Designing a minibinder against Trafficking protein particle complex subunit 2

The site on Trafficking protein particle complex subunit 2 posed a chemical problem: exposed aromatic and aliphatic side chains lay among acidic ones. A binder had to cover greasy surface while accommodating negative charges that are costly to take out of water. All structures and effects described here were computed, so each verdict came from a prediction rather than an assay.

The target sequence was: MNSFFVMVGSDDTLLFENQVINNGKAASLASVGLSSGMDKADQKDVLTHFVLFSALDVVDEEMWRTQNMFLRKVDKFEEWEVSAFVTAGNIRFLILHDARNDDGIRTFFTRVYDLYMKMALNPFYKLNSPITSPSFAAKVRALADEHL

The 63-residue starting binder was: MSLREYIKRFIRKIARMFVNNQISKERLKKYFEFVYELMKANGFSDEEIEAAKEAYKKIYRLH

In silico complex, binder last:
Amino acid sequence: MNSFFVMVGSDDTLLFENQVINNGKAASLASVGLSSGMDKADQKDVLTHFVLFSALDVVDEEMWRTQNMFLRKVDKFEEWEVSAFVTAGNIRFLILHDARNDDGIRTFFTRVYDLYMKMALNPFYKLNSPITSPSFAAKVRALADEHL
Amino acid sequence: MSLREYIKRFIRKIARMFVNNQISKERLKKYFEFVYELMKANGFSDEEIEAAKEAYKKIYRLH
């Protein structure tokens, strides 16, 4: 399963991003038909942000229709789906994924939320600031490898 | 959601990020360059593409 995971603060700051690529699928988003001028790494990065940032308004609208923190398939872009998890503090976790795995994604979001809550209790962490801890990044990558 | 709606939502969000100093001028430019190429590849009119370029100029002047 290929996936792109982001955490977005309540003020729309990009707090964290992580990419999980399983064997040669990194180029599937590049098939949107862009062929000119822009560096290929930049194209993938920007296309991923295009889909995910566009979905934020959909997530914010959908959260009012349910009590569930987990929002399954809030958006679809070509063969890719966006699923979300919205915390009580309006931190939005989004994952762009190319295969259905609702149970794995739900577990992943729940475990990342646990990590986030522990990190956010640190008195030196300012709410809505980027998460730069290598330990946090390593733990999120391990959770993605296990559940996604 | 239509591609026109995706573009509109994306521009709104990156404009907010830019005004709030969350993305750089260079990043904003890259996002808009992507939007222009996406519009060209999907048959948008020259008038629509020029409207997106005017949006970029307005957002840039805000900061």

In the starting model, the binder's first helix lay across target Phe50, Phe53 and Ser54, with basic side chains reaching toward nearby carboxylates. Its second helix covered target Val46, Leu47 and His49. Each variant was compared with the parent sequence, meaning the best design up to that point.

1. Phenylalanine went in place of binder Tyr31, a second-helix residue that packed against target Val46 and His49 and hydrogen-bonded to the histidine. The mutation was predicted to weaken binding greatly. The variant could not be placed on the target with confidence. Since only a hydroxyl had been removed, the hydrogen bond was probably an important anchor.

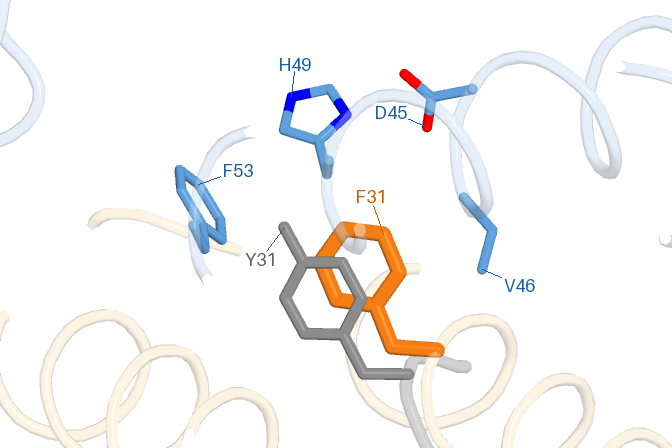
Phenylalanine in place of binder Tyr31, near target Val46 and His49, with the old side chain gray, the new one orange and target residues blue. Throughout, dashed lines are the polar contacts of just the one model drawn; the description keeps to bonds found in a majority of the models.

2. The binder received arginine in place of Phe10, tyrosine in place of Gln22 and alanine in place of Tyr31. First-helix Phe10 had lain against target His49, Phe50 and Phe53, loop residue Gln22 had hydrogen-bonded to target Thr13, and Tyr31 had met target Val46 and His49. The computed classification was strongly affinity-reducing. The binder shifted: Arg10 paired with target Asp75, Tyr22 took up a hydrogen bond to target His49, and Ala31 touched only target Val46. The new polar contacts apparently could not replace the lost aromatic packing, though no single mutation could be blamed.

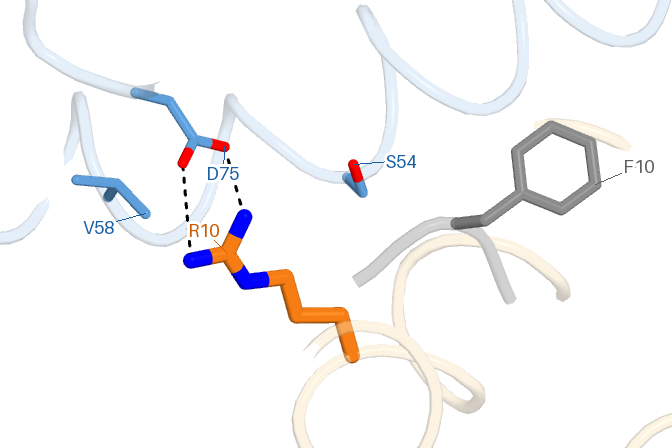
Arginine in place of binder Phe10, near target Ser54 and Asp75, with the old binder laid onto the new pose.

3. Glutamate went in place of binder Lys13, which packed along target Phe53 and Leu56 and formed salt bridges with target Asp12 and Asp57. In the model, this variant looked like a much worse binder than the parent sequence. Glu13 kept the packing but brought its negative charge close to target Asp12, making repulsion a likely cause.

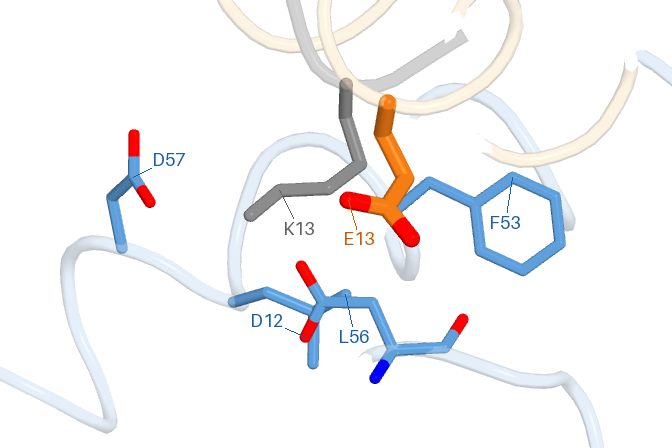
Glutamate in place of binder Lys13, among target Asp12, Phe53, Leu56 and Asp57.

4. Serine went in place of both binder Met1 and Phe10, and aspartate in place of Leu38. Met1 had only grazed the target, while Phe10 occupied the aromatic patch and second-helix Leu38 rested on target Val32 and Phe50. The combination was expected to weaken binding severely. No reliable bound arrangement emerged, plausibly because two hydrophobic partners of target Phe50 had become polar at once.

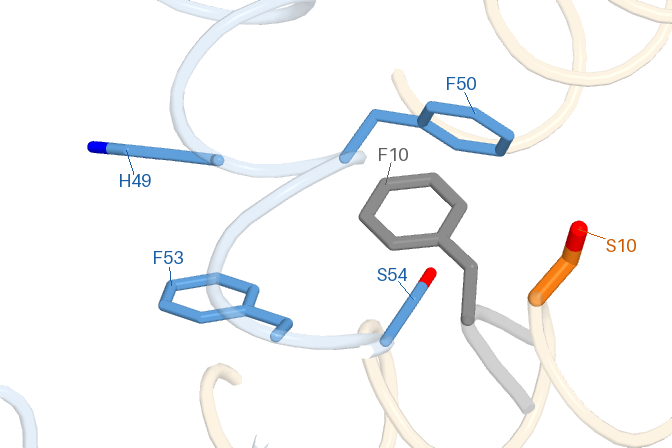
Serine in place of binder Phe10, near target His49, Phe50 and Phe53, with the variant laid onto the earlier design's pose.

5. This variant carried asparagine in place of Lys13, valine in place of Tyr31 and phenylalanine in place of Glu33. Binder Lys13 had bridged two target aspartates and Tyr31 had bonded to target His49, whereas Glu33 had no consistent partner. The prediction classed it as strongly affinity-reducing. Its position on the target was uncertain. Losing the tyrosine hydroxyl might have been enough, judging from variant 1, but the three effects were not separated.

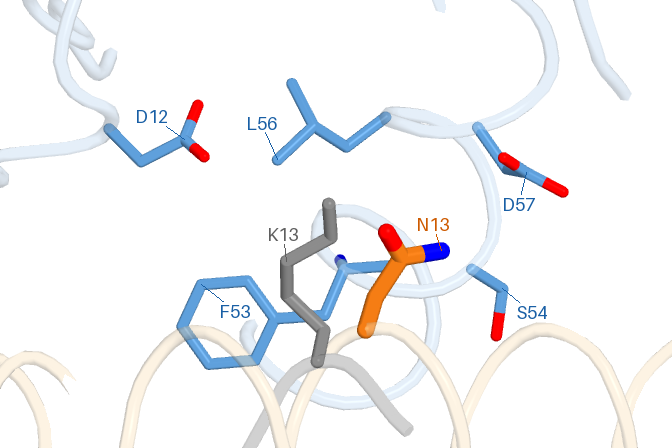
Asparagine in place of binder Lys13, near target Asp12, Phe53 and Asp57.

6. The first helix received lysine in place of Arg9, tryptophan in place of Phe10 and glutamate in place of Arg12. The arginines had formed salt bridges with target Glu61 and Asp57, respectively, flanking the phenylalanine on its aromatic patch. The result looked like a far poorer binder than the parent sequence in the calculation. No convincing complex formed. The larger ring may have fitted badly, or the new acid may have been repelled by target Asp57.

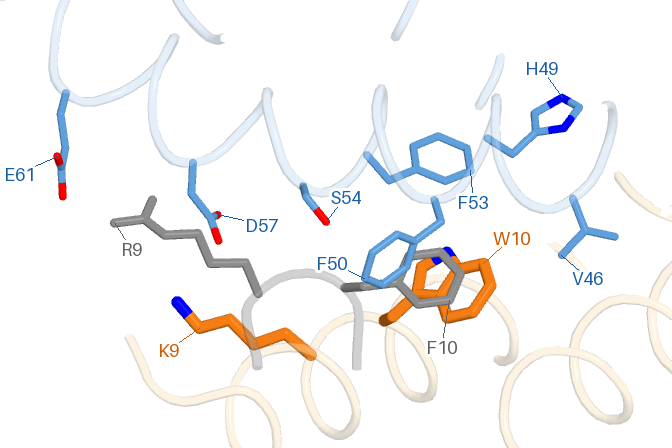
Tryptophan in place of binder Phe10 and lysine in place of Arg9, near target Phe50, Phe53, Asp57 and Glu61.

7. Methionine alone went in place of binder Phe10, the ring contacting target His49, Phe50 and Phe53. This was predicted to weaken binding sharply. The model found no dependable docking, which suggested that a flexible hydrophobic chain could not stand in for a flat, rigid ring.

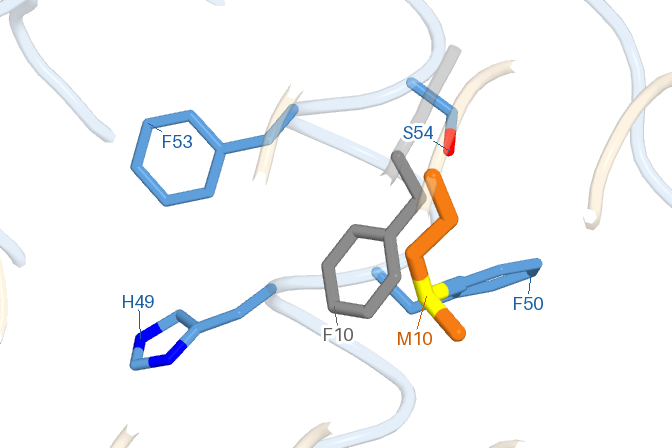
Methionine in place of binder Phe10, beside target His49, Phe50 and Phe53.

8. Glycine went in place of binder Tyr6, which packed against target Phe50, Ser54, Asp75 and Phe77 and made hydrogen bonds involving target Ser54, Asp75 and the Lys76 backbone. The computed verdict was strongly affinity-reducing. Gly6 merely brushed target Phe50 and Ser54. The position seemed to need a side chain with reach, and glycine may also have loosened the helix.

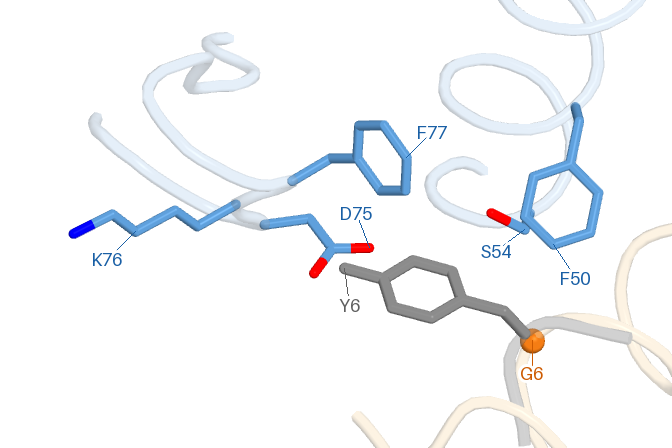
Glycine in place of binder Tyr6, near target Phe50, Ser54, Asp75 and Phe77.

9. Alanine went in place of binder Phe10, which spanned three target rings, His49, Phe50 and Phe53. As modelled, the variant looked like a much weaker binder than the parent sequence. It had no well-defined placement. Because alanine suits helices, lost packing was a likelier explanation than a damaged fold.

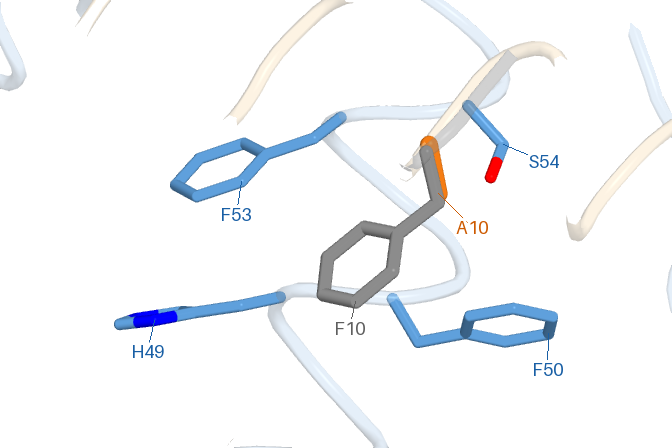
Alanine in place of binder Phe10, near target His49, Phe50 and Phe53, with the variant laid onto the earlier design's pose.

10. Lysine went in place of both binder Arg9 and Phe10, and aspartate in place of Glu37. Arg9 had paired with target Glu61, Phe10 had covered the aromatic patch, and Glu37 had lightly touched target Leu34. Together they were expected to weaken binding greatly. The binder docked differently, with Lys10 lying along target Phe50 and Ser54 to reach Asp75, Lys9 lacking a regular partner and Asp37 skimming target Val46. As in variant 2, a cation at position 10 may have favored a poorer arrangement.

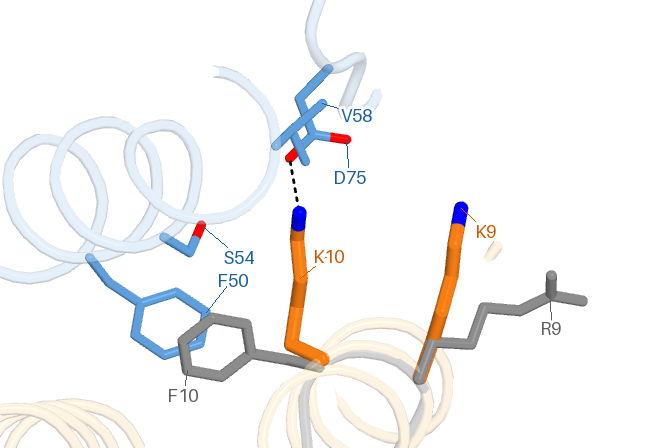
Lysine in place of binder Phe10 and Arg9, near target Phe50, Ser54 and Asp75, with the old binder laid onto the new pose.

11. Phenylalanine went in place of binder Met17, which rested on target Phe53 from the first helix. The predicted classification was affinity-neutral, and the parent sequence was retained. Phe17 reached target Asp12 and Leu56 as well as Phe53, but binder Lys13 lost its salt bridge to target Asp12. Gains and losses may simply have cancelled.

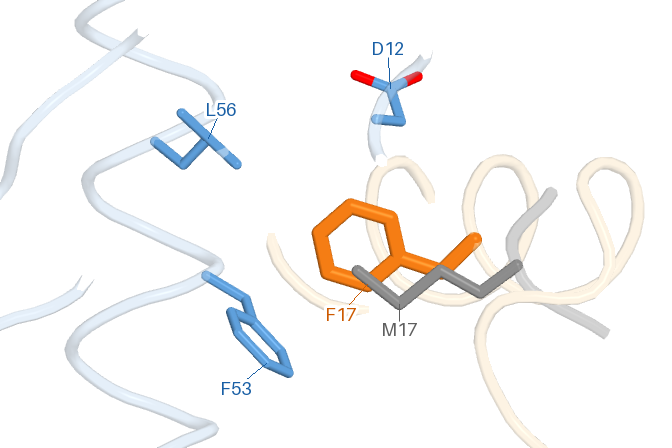
Phenylalanine in place of binder Met17, against target Asp12, Phe53 and Leu56.

12. Glutamate went in place of binder Lys30, a second-helix residue salt-bridged to target Asp42. In the prediction it looked like neither a better nor a worse binder than the parent sequence, and it was not adopted. Glu30 sat near the like charge of target Asp42, while binder Phe34 and Glu37 gained packing on target Met38. That packing may have compensated, or the original salt bridge may have contributed little.

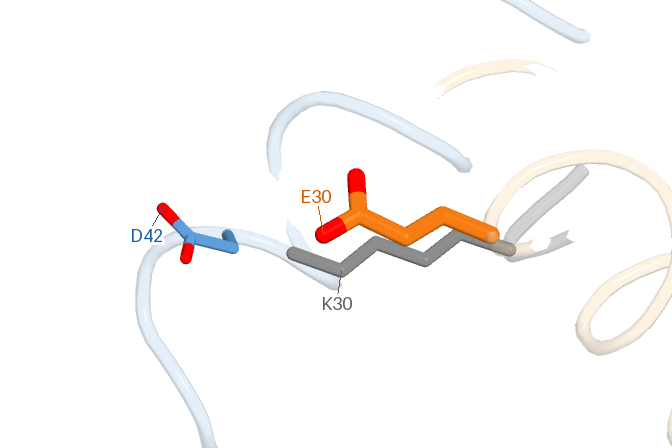
Glutamate in place of binder Lys30, near target Asp42.

13. Isoleucine went in place of both binder Met1 and Glu33, and threonine in place of Arg27. Of the three, only Arg27 had a firm contact, a salt bridge to target Asp45. The set was predicted to weaken binding. Ile33 found target Met38, but Ile1 and Thr27 had no lasting contacts. Binder Phe10 also lost target His49, and Arg9 lost target Glu61, so the cost may have been spread across the interface.

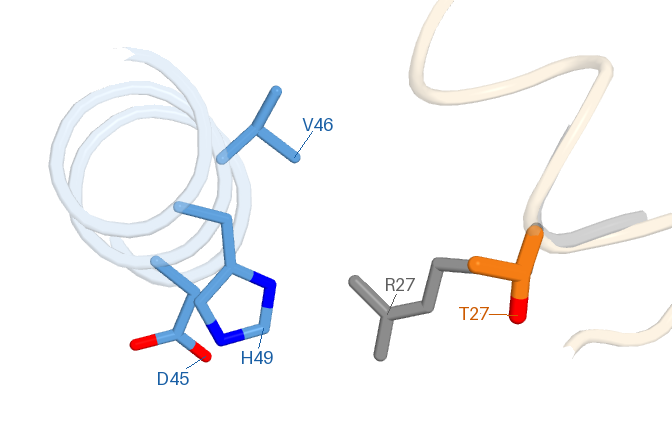
Threonine in place of binder Arg27, near target Asp45, Val46 and His49.

14. Arginine went in place of binder Tyr6, which lay against target Phe50, Ser54 and Phe77 and hydrogen-bonded to target Asp75. The computed classification was affinity-enhancing, and this variant became the parent sequence. Arg6 preserved that packing, hydrogen-bonded to target Ser54 and the Lys76 backbone, and formed a salt bridge with target Asp75. Its long chain presumably did the ring's packing work while its tip added charge complementarity.

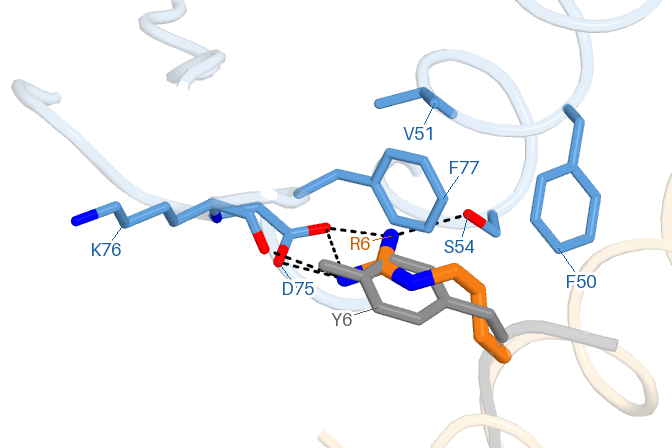
Arginine in place of binder Tyr6, among target Phe50, Ser54, Asp75, Lys76 and Phe77.

15. On the Arg6 background, proline went in place of Arg9, valine in place of Lys13 and aspartate in place of Glu37. Binder Arg9 had paired with target Glu61, Lys13 with target Asp12 and Asp57, and Glu37 had grazed target Ser35 and Ser36. The modelled variant looked like a better binder than the parent sequence and replaced it, carrying all three mutations forward. Pro9 packed on target Phe53, Ser54 and Asp57, Val13 sat on Phe53, and Asp37 stayed marginal. Binder Arg12 gained a salt bridge to target Asp12 and Arg16 bonded to the target Asp11 backbone, although Arg6 lost its Ser54, Lys76 hydrogen bonds. Compact nonpolar residues may have let the helix settle around target Phe53, despite proline's tendency to disturb helices, but no mutation could be credited individually.

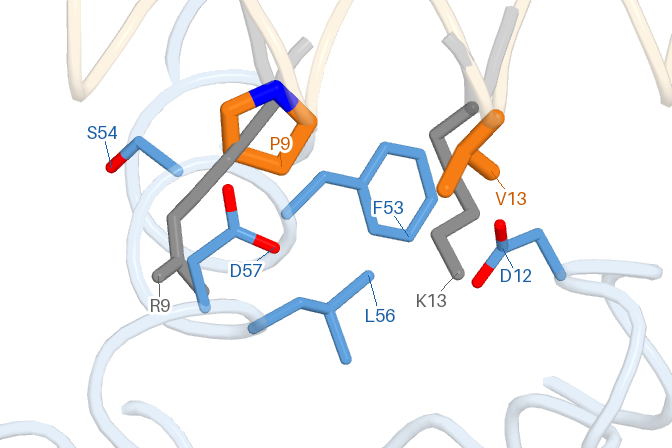
Proline in place of binder Arg9 and valine in place of Lys13, near target Phe53, Ser54 and Asp57, with the old binder laid onto the new pose.

16. Phenylalanine went in place of binder Arg27, which in this parent sequence paired with target Asp42. The mutation had essentially no predicted effect on binding and was not kept. Phe27 packed against target Asp42 and Val46, perhaps trading a salt bridge for surface contact of similar value.

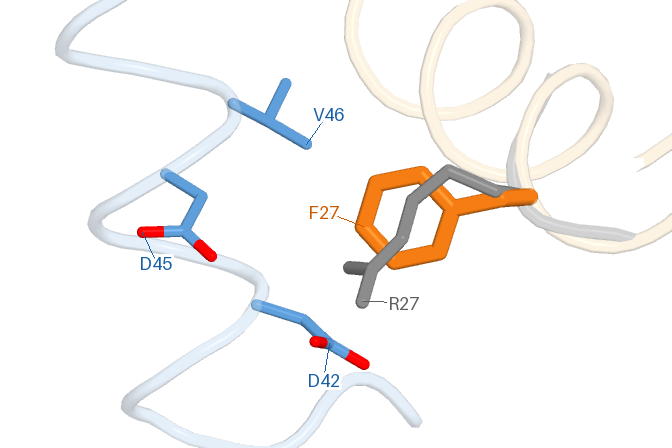
Phenylalanine in place of binder Arg27, near target Asp42, Asp45 and Val46.

17. The binder received asparagine in place of Arg12, tryptophan in place of Val13 and lysine in place of Asp37. Arg12 had bridged target Asp12 and Asp57, Val13 had rested on target Phe53, and Asp37 had skimmed target Leu34 and Ser35. The prediction classed the variant as strongly affinity-reducing. Asn12 made no sustained contact and Lys37 remained peripheral. Trp13 still touched target Phe53, but binder Pro9 and Phe10 no longer did. Crowding by tryptophan, the missing salt bridges, or both could have been responsible.

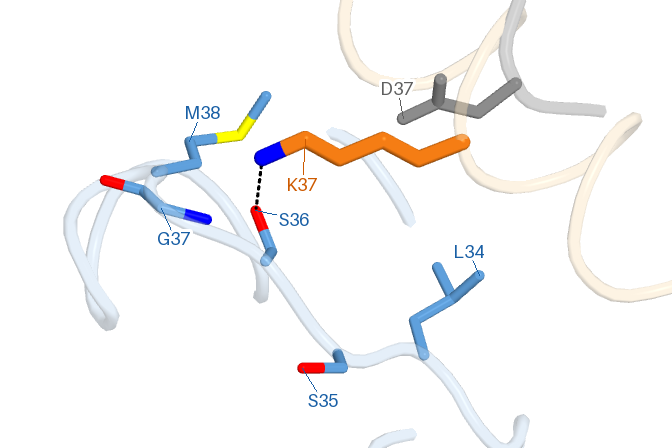
Lysine in place of binder Asp37, near target Leu34, Ser35, Ser36 and Met38.

18. Methionine went in place of binder Phe10, now flanked by Pro9 and Val13 and still contacting target His49, Phe50 and Phe53. The computed complex looked like that of a far worse binder than the parent sequence. Met10 reached only target Phe50, and binder Ile7 lost its contact with that ring. The need for phenylalanine seemed to persist in the remodelled interface.

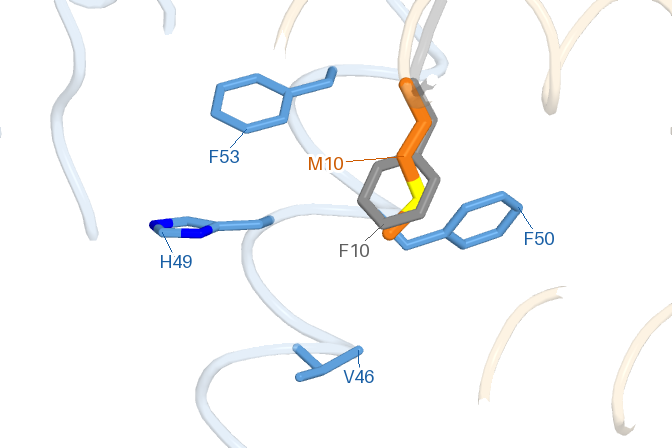
Methionine in place of binder Phe10, near target His49, Phe50 and Phe53.

The best design overall was variant 15, with arginine in place of Tyr6, proline in place of Arg9, valine in place of Lys13 and aspartate in place of Glu37. It had a confidently modelled interface and was predicted to bind far better than the starting design.

Its sequence was: MSLRERIKPFIRVIARMFVNNQISKERLKKYFEFVYDLMKANGFSDEEIEAAKEAYKKIYRLH

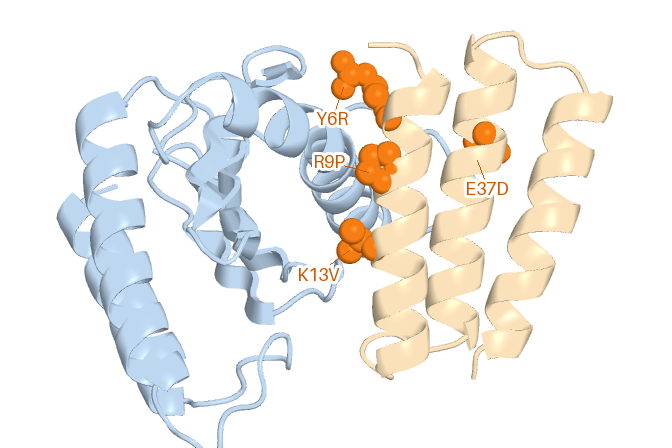
The whole final complex, with the target pale blue, the binder pale orange and the side chains that differ from the start as orange spheres.

For this target, the predictions favored a hydrophobic center with polar anchors around it. At the center was phenylalanine at binder position 10, against target His49, Phe50 and Phe53; every variant that replaced it fared much worse. Tyrosine was favored at position 31, apparently for its hydrogen bond to target His49. Binder Ile7, Phe34 and Leu38 completed the cover over target Phe50, although none was tested alone.

Around that center, the predictions favored arginine at binder position 6, reaching target Asp75, and compact nonpolar residues at 9 and 13 beside target Phe53, a pair supported only as part of a combined change. The best design also kept Arg12 between target Asp12 and Asp57. Binder positions 17, 27 and 30 each tolerated a substitution without gain. The changes to avoid were losing the phenyl ring at position 10 or the hydroxyl at 31, stripping the side chain from 6, and placing an acid at 13 next to target Asp12.